# Fitting a nanobody to a PTS EIIA type-2 domain

How does a binder cover greasy side chains when charged and polar groups lie right beside them? Burying the former is usually favorable, while the latter need partners to replace the water they lose. This site on a PTS EIIA type-2 domain-containing protein from Succinivibrionaceae presents both kinds.

Target sequence: MKILPKTLILSPLFCFSKKRLFEEIAETASQELSIPQEKLIKSLDNREKLGSTILFDGIALPHAAINSEENKSCAILSILNKPISFNSIDATPQHIDIAFAFFISKDQKYSDVEMMLKKLSQILSSSDLLNAMRLARNEINKLNQIINKIDDMLSKEDPKPDTEEQGIDEKSIEE

Starting nanobody: EVQLVESGGGVVQPGGSLRLSCVASRIDVSEISLAWYRQTPGNQRDWLATIKSSGTINYADSVKGRFTVSRDNAKNTVYLQMNSLRPEDTALYYCRDTLFGYWGQGTLVTVSS

This is the structural model for those sequences.
């Protein structure tokens, strides 16, 4: 991995609430990072208090800074069997079926993490990748290939749109 | 810190139109996803639409066909064109950076005769 931290996969994930989702994510990250699960849950919850990490198209990017040994970071890609309500303090809930969570060492510059998340959001704005993850829910080798493709795209620069755009109904766009 | 400033709210009669603006600073609207929300007193903010960095947009069913989002990258601005306004559209309207969760201060839209 060039840009993404070590990425662990929870797919298919059977959970029915944001609380249970964060418990599953934190349990997996706890084993990787050697940090108590409760601290990881709290770190995600503290970030959510600043505003929901829901992004678009049924994906959220939960993330938190952590104190880890050897400056370890990890990501957890969770693909749910069915969508859940992603409860938020600042807005009515929206539904998600994908969570791409990040536990980032506090020794990393925040500006570098911010840039990685920004580029990831740009990459994921393509409906093809999120749909490909959903289709590959039971196929861990394909999910790993998608993660590697995302990592490769993160290492490259994308051109910006520079014209005013009218809204396009999501249904009219091939996914 | 990212700043988002909404404008263009006002008083309009039912059936009328308004265009809201969300001007961003210290963040490039072409590189992020921005969402429009609205809030009535005593309620949480309701999601209306999200424009993604790619330029594609999702709308809530309650506004689909009446509201249109557009983006002007040169002005670092996202617009909400609201047509066929109803009294139920009376609310404080916000834009939000979906990635980092920054909110503007809001602009008030009142639809009444």
């Amino acid at each position: 991995m060039k840009i993404l931290p070590k990425t662990l996969i929870l797919s298919p994930l059977f959970c029915f609430s944001k609380k249970r989702l964060f418990e599953e994510i934190a349990e997996t990250a706890s084993q990787e990072l050697s940090i108590p699960q409760e601290k990881l849950i709290k770190s995600l919850d503290n970030r959510e208090k600043l505003g929901s990490t829901i992004l678009f198209d049924g994906i959220a990017l939960p993330h938190a800074a952590i104190n880890s040994e050897e400056n370890k970071s990890c990501a957890i890609l969770s693909i749910l069997n069915k969508p859940i309500s992603f409860n938020s303090i600042d807005a009515t809930p929206q539904h998600i079926d994908i969570a791409f969570a990040f536990f980032i060492s506090k020794d990393q510059k925040y500006s570098d993490v911010e840039m990685m998340l920004k580029k990831l959001s740009q990459i994921l704005s393509s409906s093809d990748l999120l749909n490909a993850m959903r289709l590959a829910r039971n196929e861990i080798n394909k999910l790993n290939q998608i993660i590697n493709k995302i990592d490769d795209m993160l290492s490259k620069e994308d051109p910006k749109p520079d014209t005013e755009e009218q809204g396009i109904d999501e249904k009219s766009i091939e996914e | 810190e990212v700043q988002l400033v909404e404008s263009g709210g006002g008083v309009v009669q039912p059936g009328g139109s308004l265009r809201l603006s969300c001007v961003a600073s210290r963040i490039d609207v072409s590189e992020i996803s921005l969402a429009w929300y609205r809030q009535t007193p005593g309620n949480q903010r309701d999601w209306l639409a999200t424009i993604k960095s790619s330029g594609t947009i999702n709308y809530a069913d309650s506004v689909k066909g009446r509201f249109t989002v557009s983006r002007d990258n040169a002005k670092n601005t996202v617009y909400l064109q609201m047509n066929s306004l109803r009294p139920e559209d009376t609310a404080l309207y916000y834009c939000r950076d979906t990635l980092f969760g920054y909110w503007g201060q809001g602009t008030l839209v009142t639809v009444s005769s």

Numbering runs sequentially along each chain, without an antibody scheme. The target's helices contribute Glu114, Leu117, Lys118, Ser121, Gln122 and Ser125, and its loops contribute Leu55, Phe56, Asp57 and the stretch from Ser88 to Gln94, among others.

All structures and outcomes are computed, so a prediction rather than an experiment decides each verdict. Each mutant is built on the running best, initially the starting nanobody, and its mutations are kept only if it comes out ahead.

## 1. p.Leu99Tyr

Problem: Binder Leu99, in CDR3, nestles against target Leu55, Leu117, Lys118 and Ser121. How does tyrosine fare here?

Solution: The mutant comes out far behind in the prediction. No reliable binding arrangement emerges, so the reason is an inference: a larger ring with a polar tip may not fit this largely nonpolar spot.

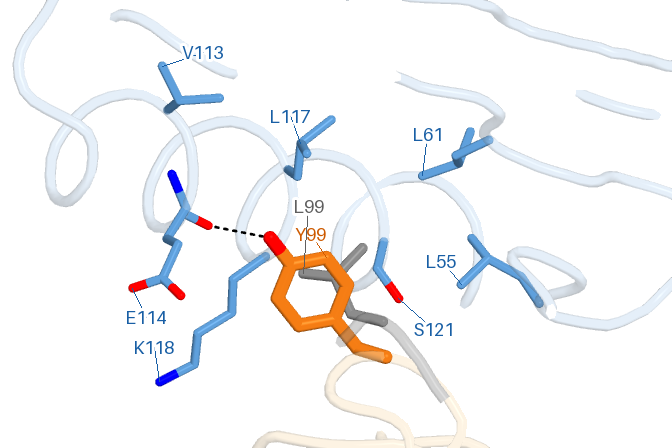
Binder p.Leu99Tyr, with the old side chain gray, the new one orange, and target residues including Leu55, Leu117 and Lys118 blue. Only one of the repeated predictions is pictured each time, with dashes for its possible hydrogen bonds; the discussion ignores those that don't recur across predictions.

## 2. p.Ser54Asn and p.Arg96Lys

Problem: Binder Ser54 (CDR2) grazes target Ser125. Binder Arg96 (CDR3) hydrogen-bonds to the backbone of target Ser52 and forms a salt bridge with target Asp90. What follows from asparagine and lysine, respectively?

Solution: Predicted binding is improved, and this mutant becomes the running best. Asn54 rests against Ser125 and hydrogen-bonds to its backbone, while Lys96 keeps arginine's contacts. The nanobody shifts, adding hydrogen bonds from its Asn58 to target Asp57 and from its Thr98 to the target's Leu55 backbone. Asparagine's longer reach may help, but this pair cannot apportion credit.

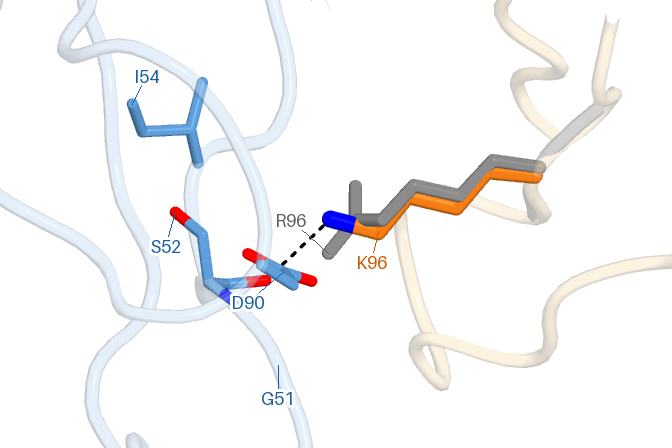
Binder p.Arg96Lys beside target Ser52, Ile54 and Asp90.

## 3. p.Glu31His and p.Lys52Gln

Problem: Binder Glu31 (CDR1) lies against target Lys118 in a salt bridge, and its backbone hydrogen-bonds to target Gln122. Binder Lys52 (CDR2) contacts target Phe56, Asp57 and Ser125, pairing its charge with Asp57. What happens with histidine and glutamine?

Solution: The calculation strongly disfavors the pair and finds no dependable pose. Removing charge partners for Lys118 and Asp57 is a plausible cause, though either mutation could dominate.

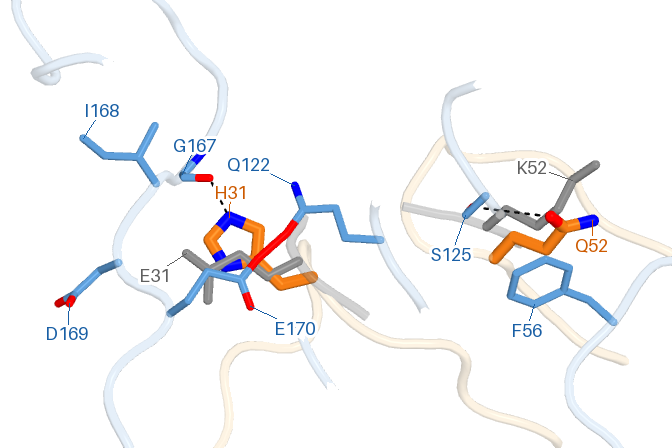
Binder p.Glu31His and p.Lys52Gln with target Phe56, Gln122 and Ser125.

## 4. p.Glu31Leu and p.Ser53Thr

Problem: Binder Glu31 pairs with target Lys118, and binder Ser53 (CDR2) hydrogen-bonds to target Ser125. How do leucine and threonine compare?

Solution: This mutant is predicted to bind far worse, and its placement is uncertain. Leucine cannot form a salt bridge, which may explain the loss. Threonine retains a hydroxyl, but its extra methyl could also interfere.

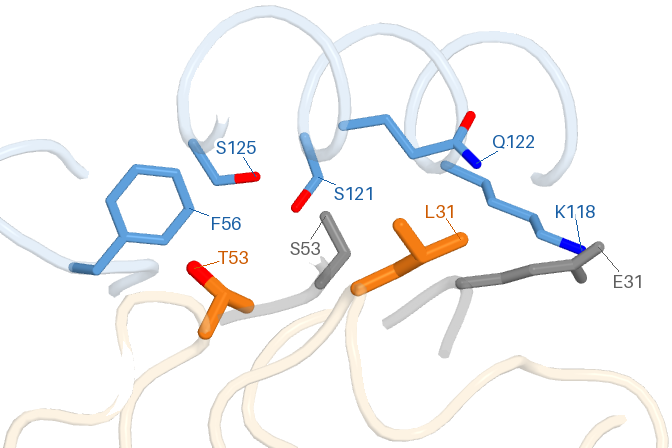
Binder p.Glu31Leu and p.Ser53Thr with target Lys118, Gln122 and Ser125.

## 5. p.Glu31Gln and p.Ser33Ile

Problem: In CDR1, binder Glu31 bridges to target Lys118, and binder Ser33 touches target Phe56. What do glutamine and isoleucine bring?

Solution: Predicted binding is greatly reduced, with no trustworthy complex to inspect. Glutamine has glutamate's shape without its charge, again suggesting that the salt bridge matters, although crowding by the branched isoleucine remains possible.

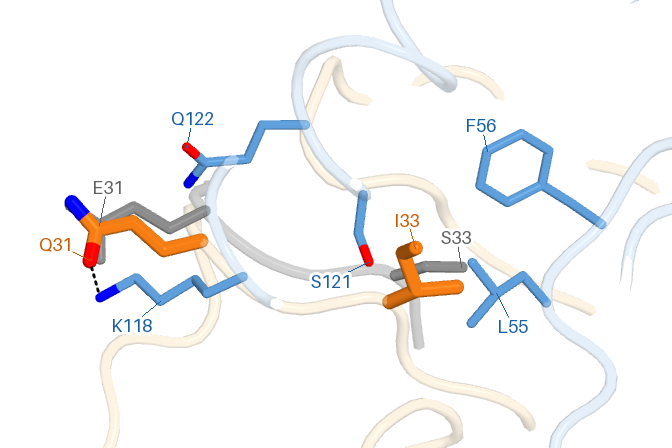
Binder p.Glu31Gln and p.Ser33Ile with target Phe56, Lys118 and Ser121.

## 6. p.Ser33His

Problem: Binder Ser33 contacts only target Phe56. What is the effect of a histidine ring in its place?

Solution: The mutant comes out ahead in the prediction and becomes the running best. His33 still meets Phe56, reaches target Ser121 and Gln122, and hydrogen-bonds to Ser121's side chain and backbone. A flat ring bearing nitrogens probably suits a space bordered by both aromatic and polar groups.

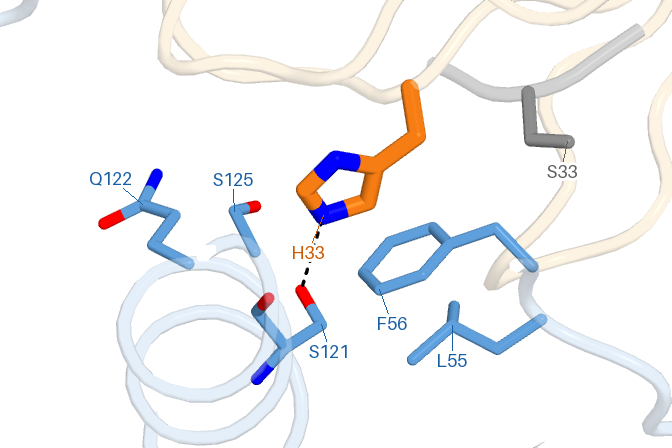
Binder p.Ser33His among target Phe56, Ser121 and Gln122.

## 7. p.Ile27Leu

Problem: Binder Ile27 (CDR1) makes only glancing contact with target Lys118. Does switching to its isomer, leucine, matter?

Solution: The calculation favors the mutation, so Leu27 joins the running best. It has no persistent contact with the target, and the contacts do not explain the gain.

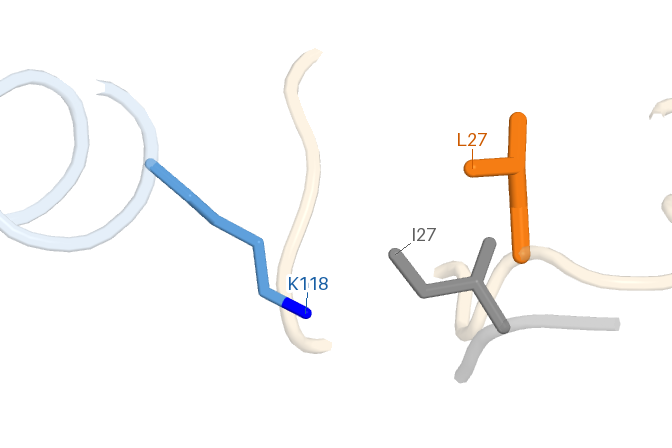
Binder p.Ile27Leu with target Lys118.

## 8. p.Asn54Ser

Problem: Binder Asn54 sits against target Ser125 and hydrogen-bonds to its backbone. What happens when serine returns?

Solution: The mutant is predicted to bind worse, so Asn54 stays. Ser54 keeps the backbone bond and touches target Ser125 and Ser126, but binder Lys52 loses its own hydrogen bond to the Ser125 backbone. Asparagine may therefore help by positioning the surrounding loop.

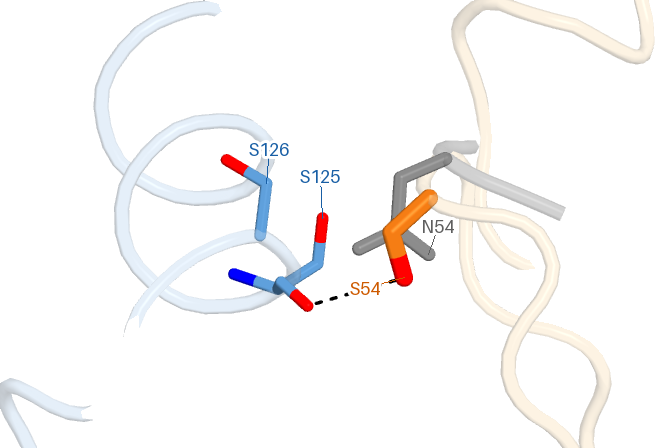
Binder p.Asn54Ser beside target Ser125 and Ser126.

## 9. p.Glu31His

Problem: Binder Glu31 engages target Lys118 through its side chain and target Gln122 through its backbone. How does histidine perform as the sole mutation?

Solution: Predicted binding drops sharply. His31 retains the backbone bond to Gln122 but loses both the packing and the salt bridge with Lys118, while binder Phe100 gains contact with target Leu117. With position 31 now isolated, losing the Lys118 interaction is the likely cause.

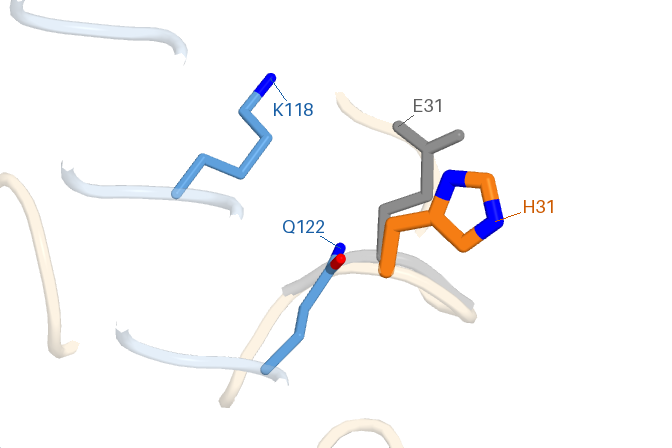
Binder p.Glu31His with target Lys118 and Gln122.

## 10. p.Lys52Tyr

Problem: Binder Lys52 lies along target Phe56, forms a salt bridge with target Asp57 and hydrogen-bonds to the target's Ser125 backbone. What does tyrosine do here?

Solution: The mutation is heavily disfavored by the calculation, which cannot place the nanobody reliably. Lysine offers a flexible hydrocarbon stem and a positive tip, a combination that a rigid, neutral ring probably cannot replace.

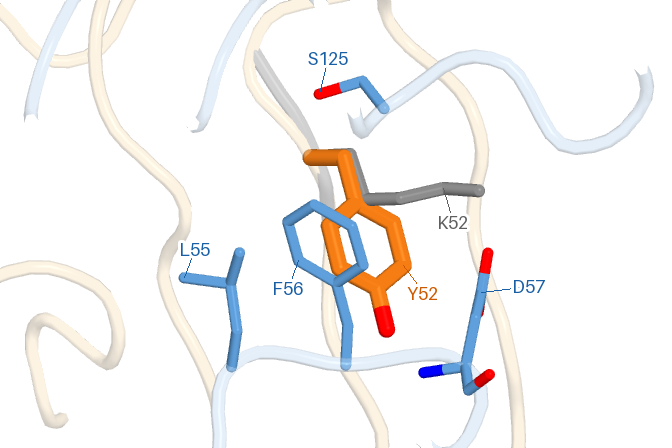
Binder p.Lys52Tyr, overlaid on the earlier design's pose, with target Phe56, Asp57 and Ser125.

## 11. p.Glu31Ser

Problem: Binder Glu31 presents a carboxylate to target Lys118. How does serine's small hydroxyl side chain compare?

Solution: This mutant comes out behind in the prediction. Ser31 hydrogen-bonds to Lys118 and preserves the backbone bond to target Gln122. A neutral hydrogen bond seems to replace part of the salt bridge, which would explain a milder loss than with histidine.

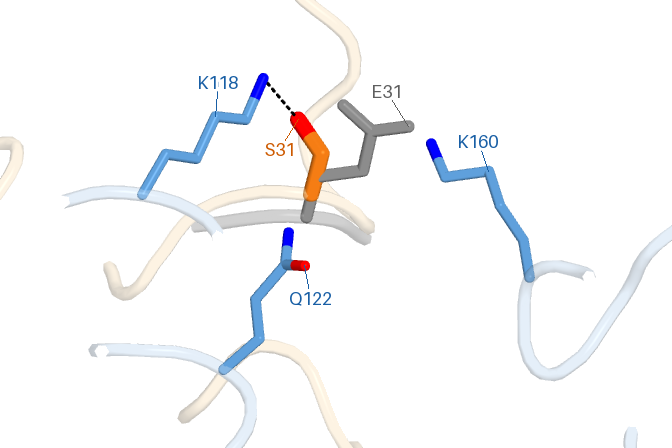
Binder p.Glu31Ser with target Lys118, Gln122 and Lys160.

## 12. p.Asn58Glu and p.Phe100Leu

Problem: Binder Asn58 (CDR2) now only brushes target Asp57, and binder Phe100 (CDR3) leans on target Glu114. What results from glutamate and leucine?

Solution: Predicted binding is much reduced. Glu58 hydrogen-bonds to the Asp57 backbone but brings negative charges close together. Leu100 still touches Glu114, while binder Thr98 loses its bond to the target's Leu55 backbone. Repulsion is a reasonable suspect, though losing the aromatic ring may contribute.

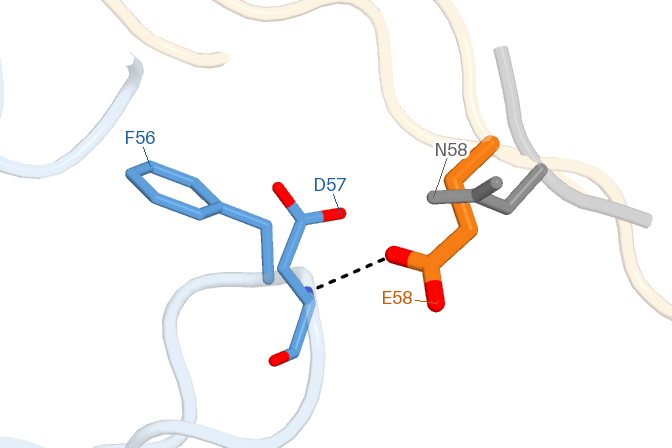
Binder p.Asn58Glu beside target Phe56 and Asp57.

## 13. p.His33Ser and p.Asn54Asp

Problem: Binder His33 touches target Phe56 and hydrogen-bonds to target Ser121, while binder Asn54 bonds to the target's Ser125 backbone. How do serine and aspartate fare together?

Solution: The pair is disfavored by the calculation. Ser33 retains only the Phe56 contact, and Asp54 touches Ser125 without the hydrogen bond, perhaps because its carboxylate cannot donate one. Binder Ile32 gains contact with target Lys118. The missing hydrogen bonds probably outweigh this, though each mutation's share is unknown.

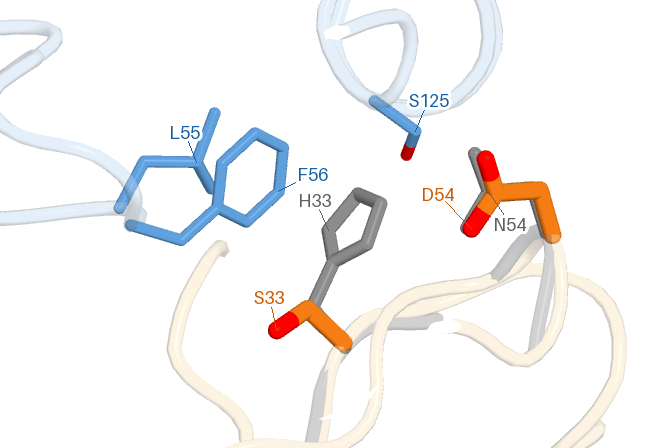
Binder p.His33Ser and p.Asn54Asp, with the old binder overlaid on the new pose, near target Leu55, Phe56 and Ser125.

## 14. p.Asn54Tyr

Problem: Binder Asn54 both touches target Ser125 and hydrogen-bonds to its backbone. What changes with tyrosine?

Solution: The mutant falls far behind in the prediction and has no well-defined pose. Its bulky ring may crowd the place where CDR2 meets Ser125, a problem that the less damaging serine would avoid.

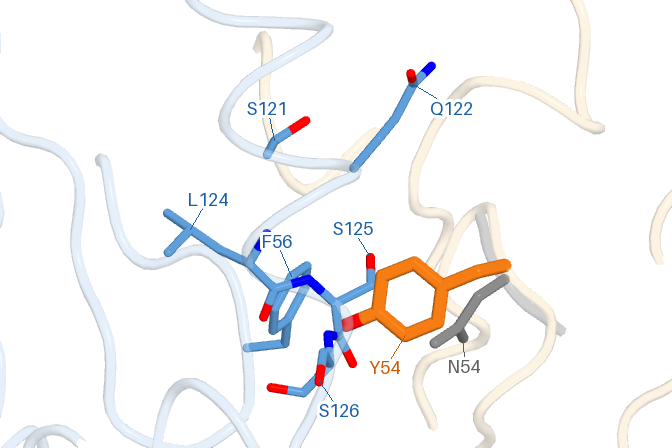
Binder p.Asn54Tyr, overlaid on the earlier design's pose, with target Gln122, Ser125 and Ser126.

## 15. p.Thr56Met and p.Phe100Lys

Problem: Binder Thr56 (CDR2) scarcely reaches target Ser125, and binder Phe100 rests on target Glu114. What comes of methionine and lysine?

Solution: This mutant is predicted to bind much worse. Lysine could in principle pair with Glu114, but no credible complex supports that idea. Lost nonpolar packing at position 100 or added length at position 56 could be responsible.

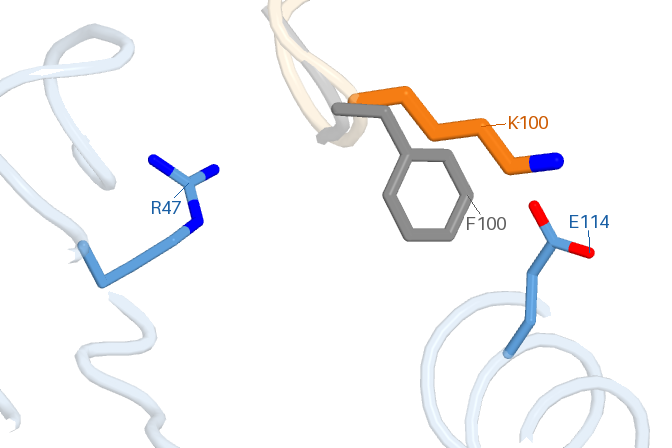
Binder p.Phe100Lys, overlaid on the earlier design's pose, with target Arg47 and Glu114.

## What this target wants from a binder

The overall best is mutant 7, carrying p.Ile27Leu, p.Ser33His, p.Ser54Asn and p.Arg96Lys. It is predicted to bind far better than the starting nanobody, with a confidently modelled interface.

Final sequence: EVQLVESGGGVVQPGGSLRLSCVASRLDVSEIHLAWYRQTPGNQRDWLATIKSNGTINYADSVKGRFTVSRDNAKNTVYLQMNSLRPEDTALYYCKDTLFGYWGQGTLVTVSS

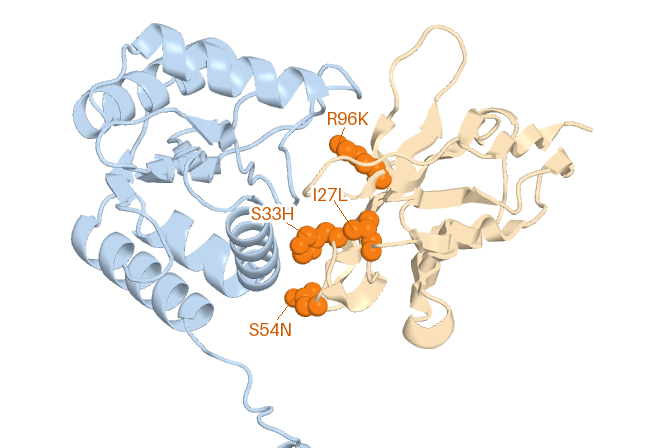
The final complex, with the target pale blue, the binder pale orange and side chains that differ from the start as orange spheres.

The predictions favor complementary charges: binder Glu31 facing target Lys118, and binder Lys52 facing target Asp57. At binder position 96, either lysine or arginine pairs with target Asp90, and no mutant separates their merits.

They also favor a polar ring, binder His33, against target Phe56 and Ser121, and a compact neutral amide, binder Asn54, at target Ser125. Binder Leu99 supplies aliphatic packing against target Leu55 and Leu117. Binder Phe100 is retained, though tested only in paired mutations, and Leu27 is favored for reasons the contacts leave open.

The binder's framework residues Tyr37, Gln44 to Trp47, and Trp103 meet the target loop from Ser88 to Gln94, but their tolerance for change is untested.

The calculations argue against removing the charges at binder positions 31 and 52, placing tyrosine at 52, 54 or 99, and, more tentatively, putting an acid at 58 beside target Asp57.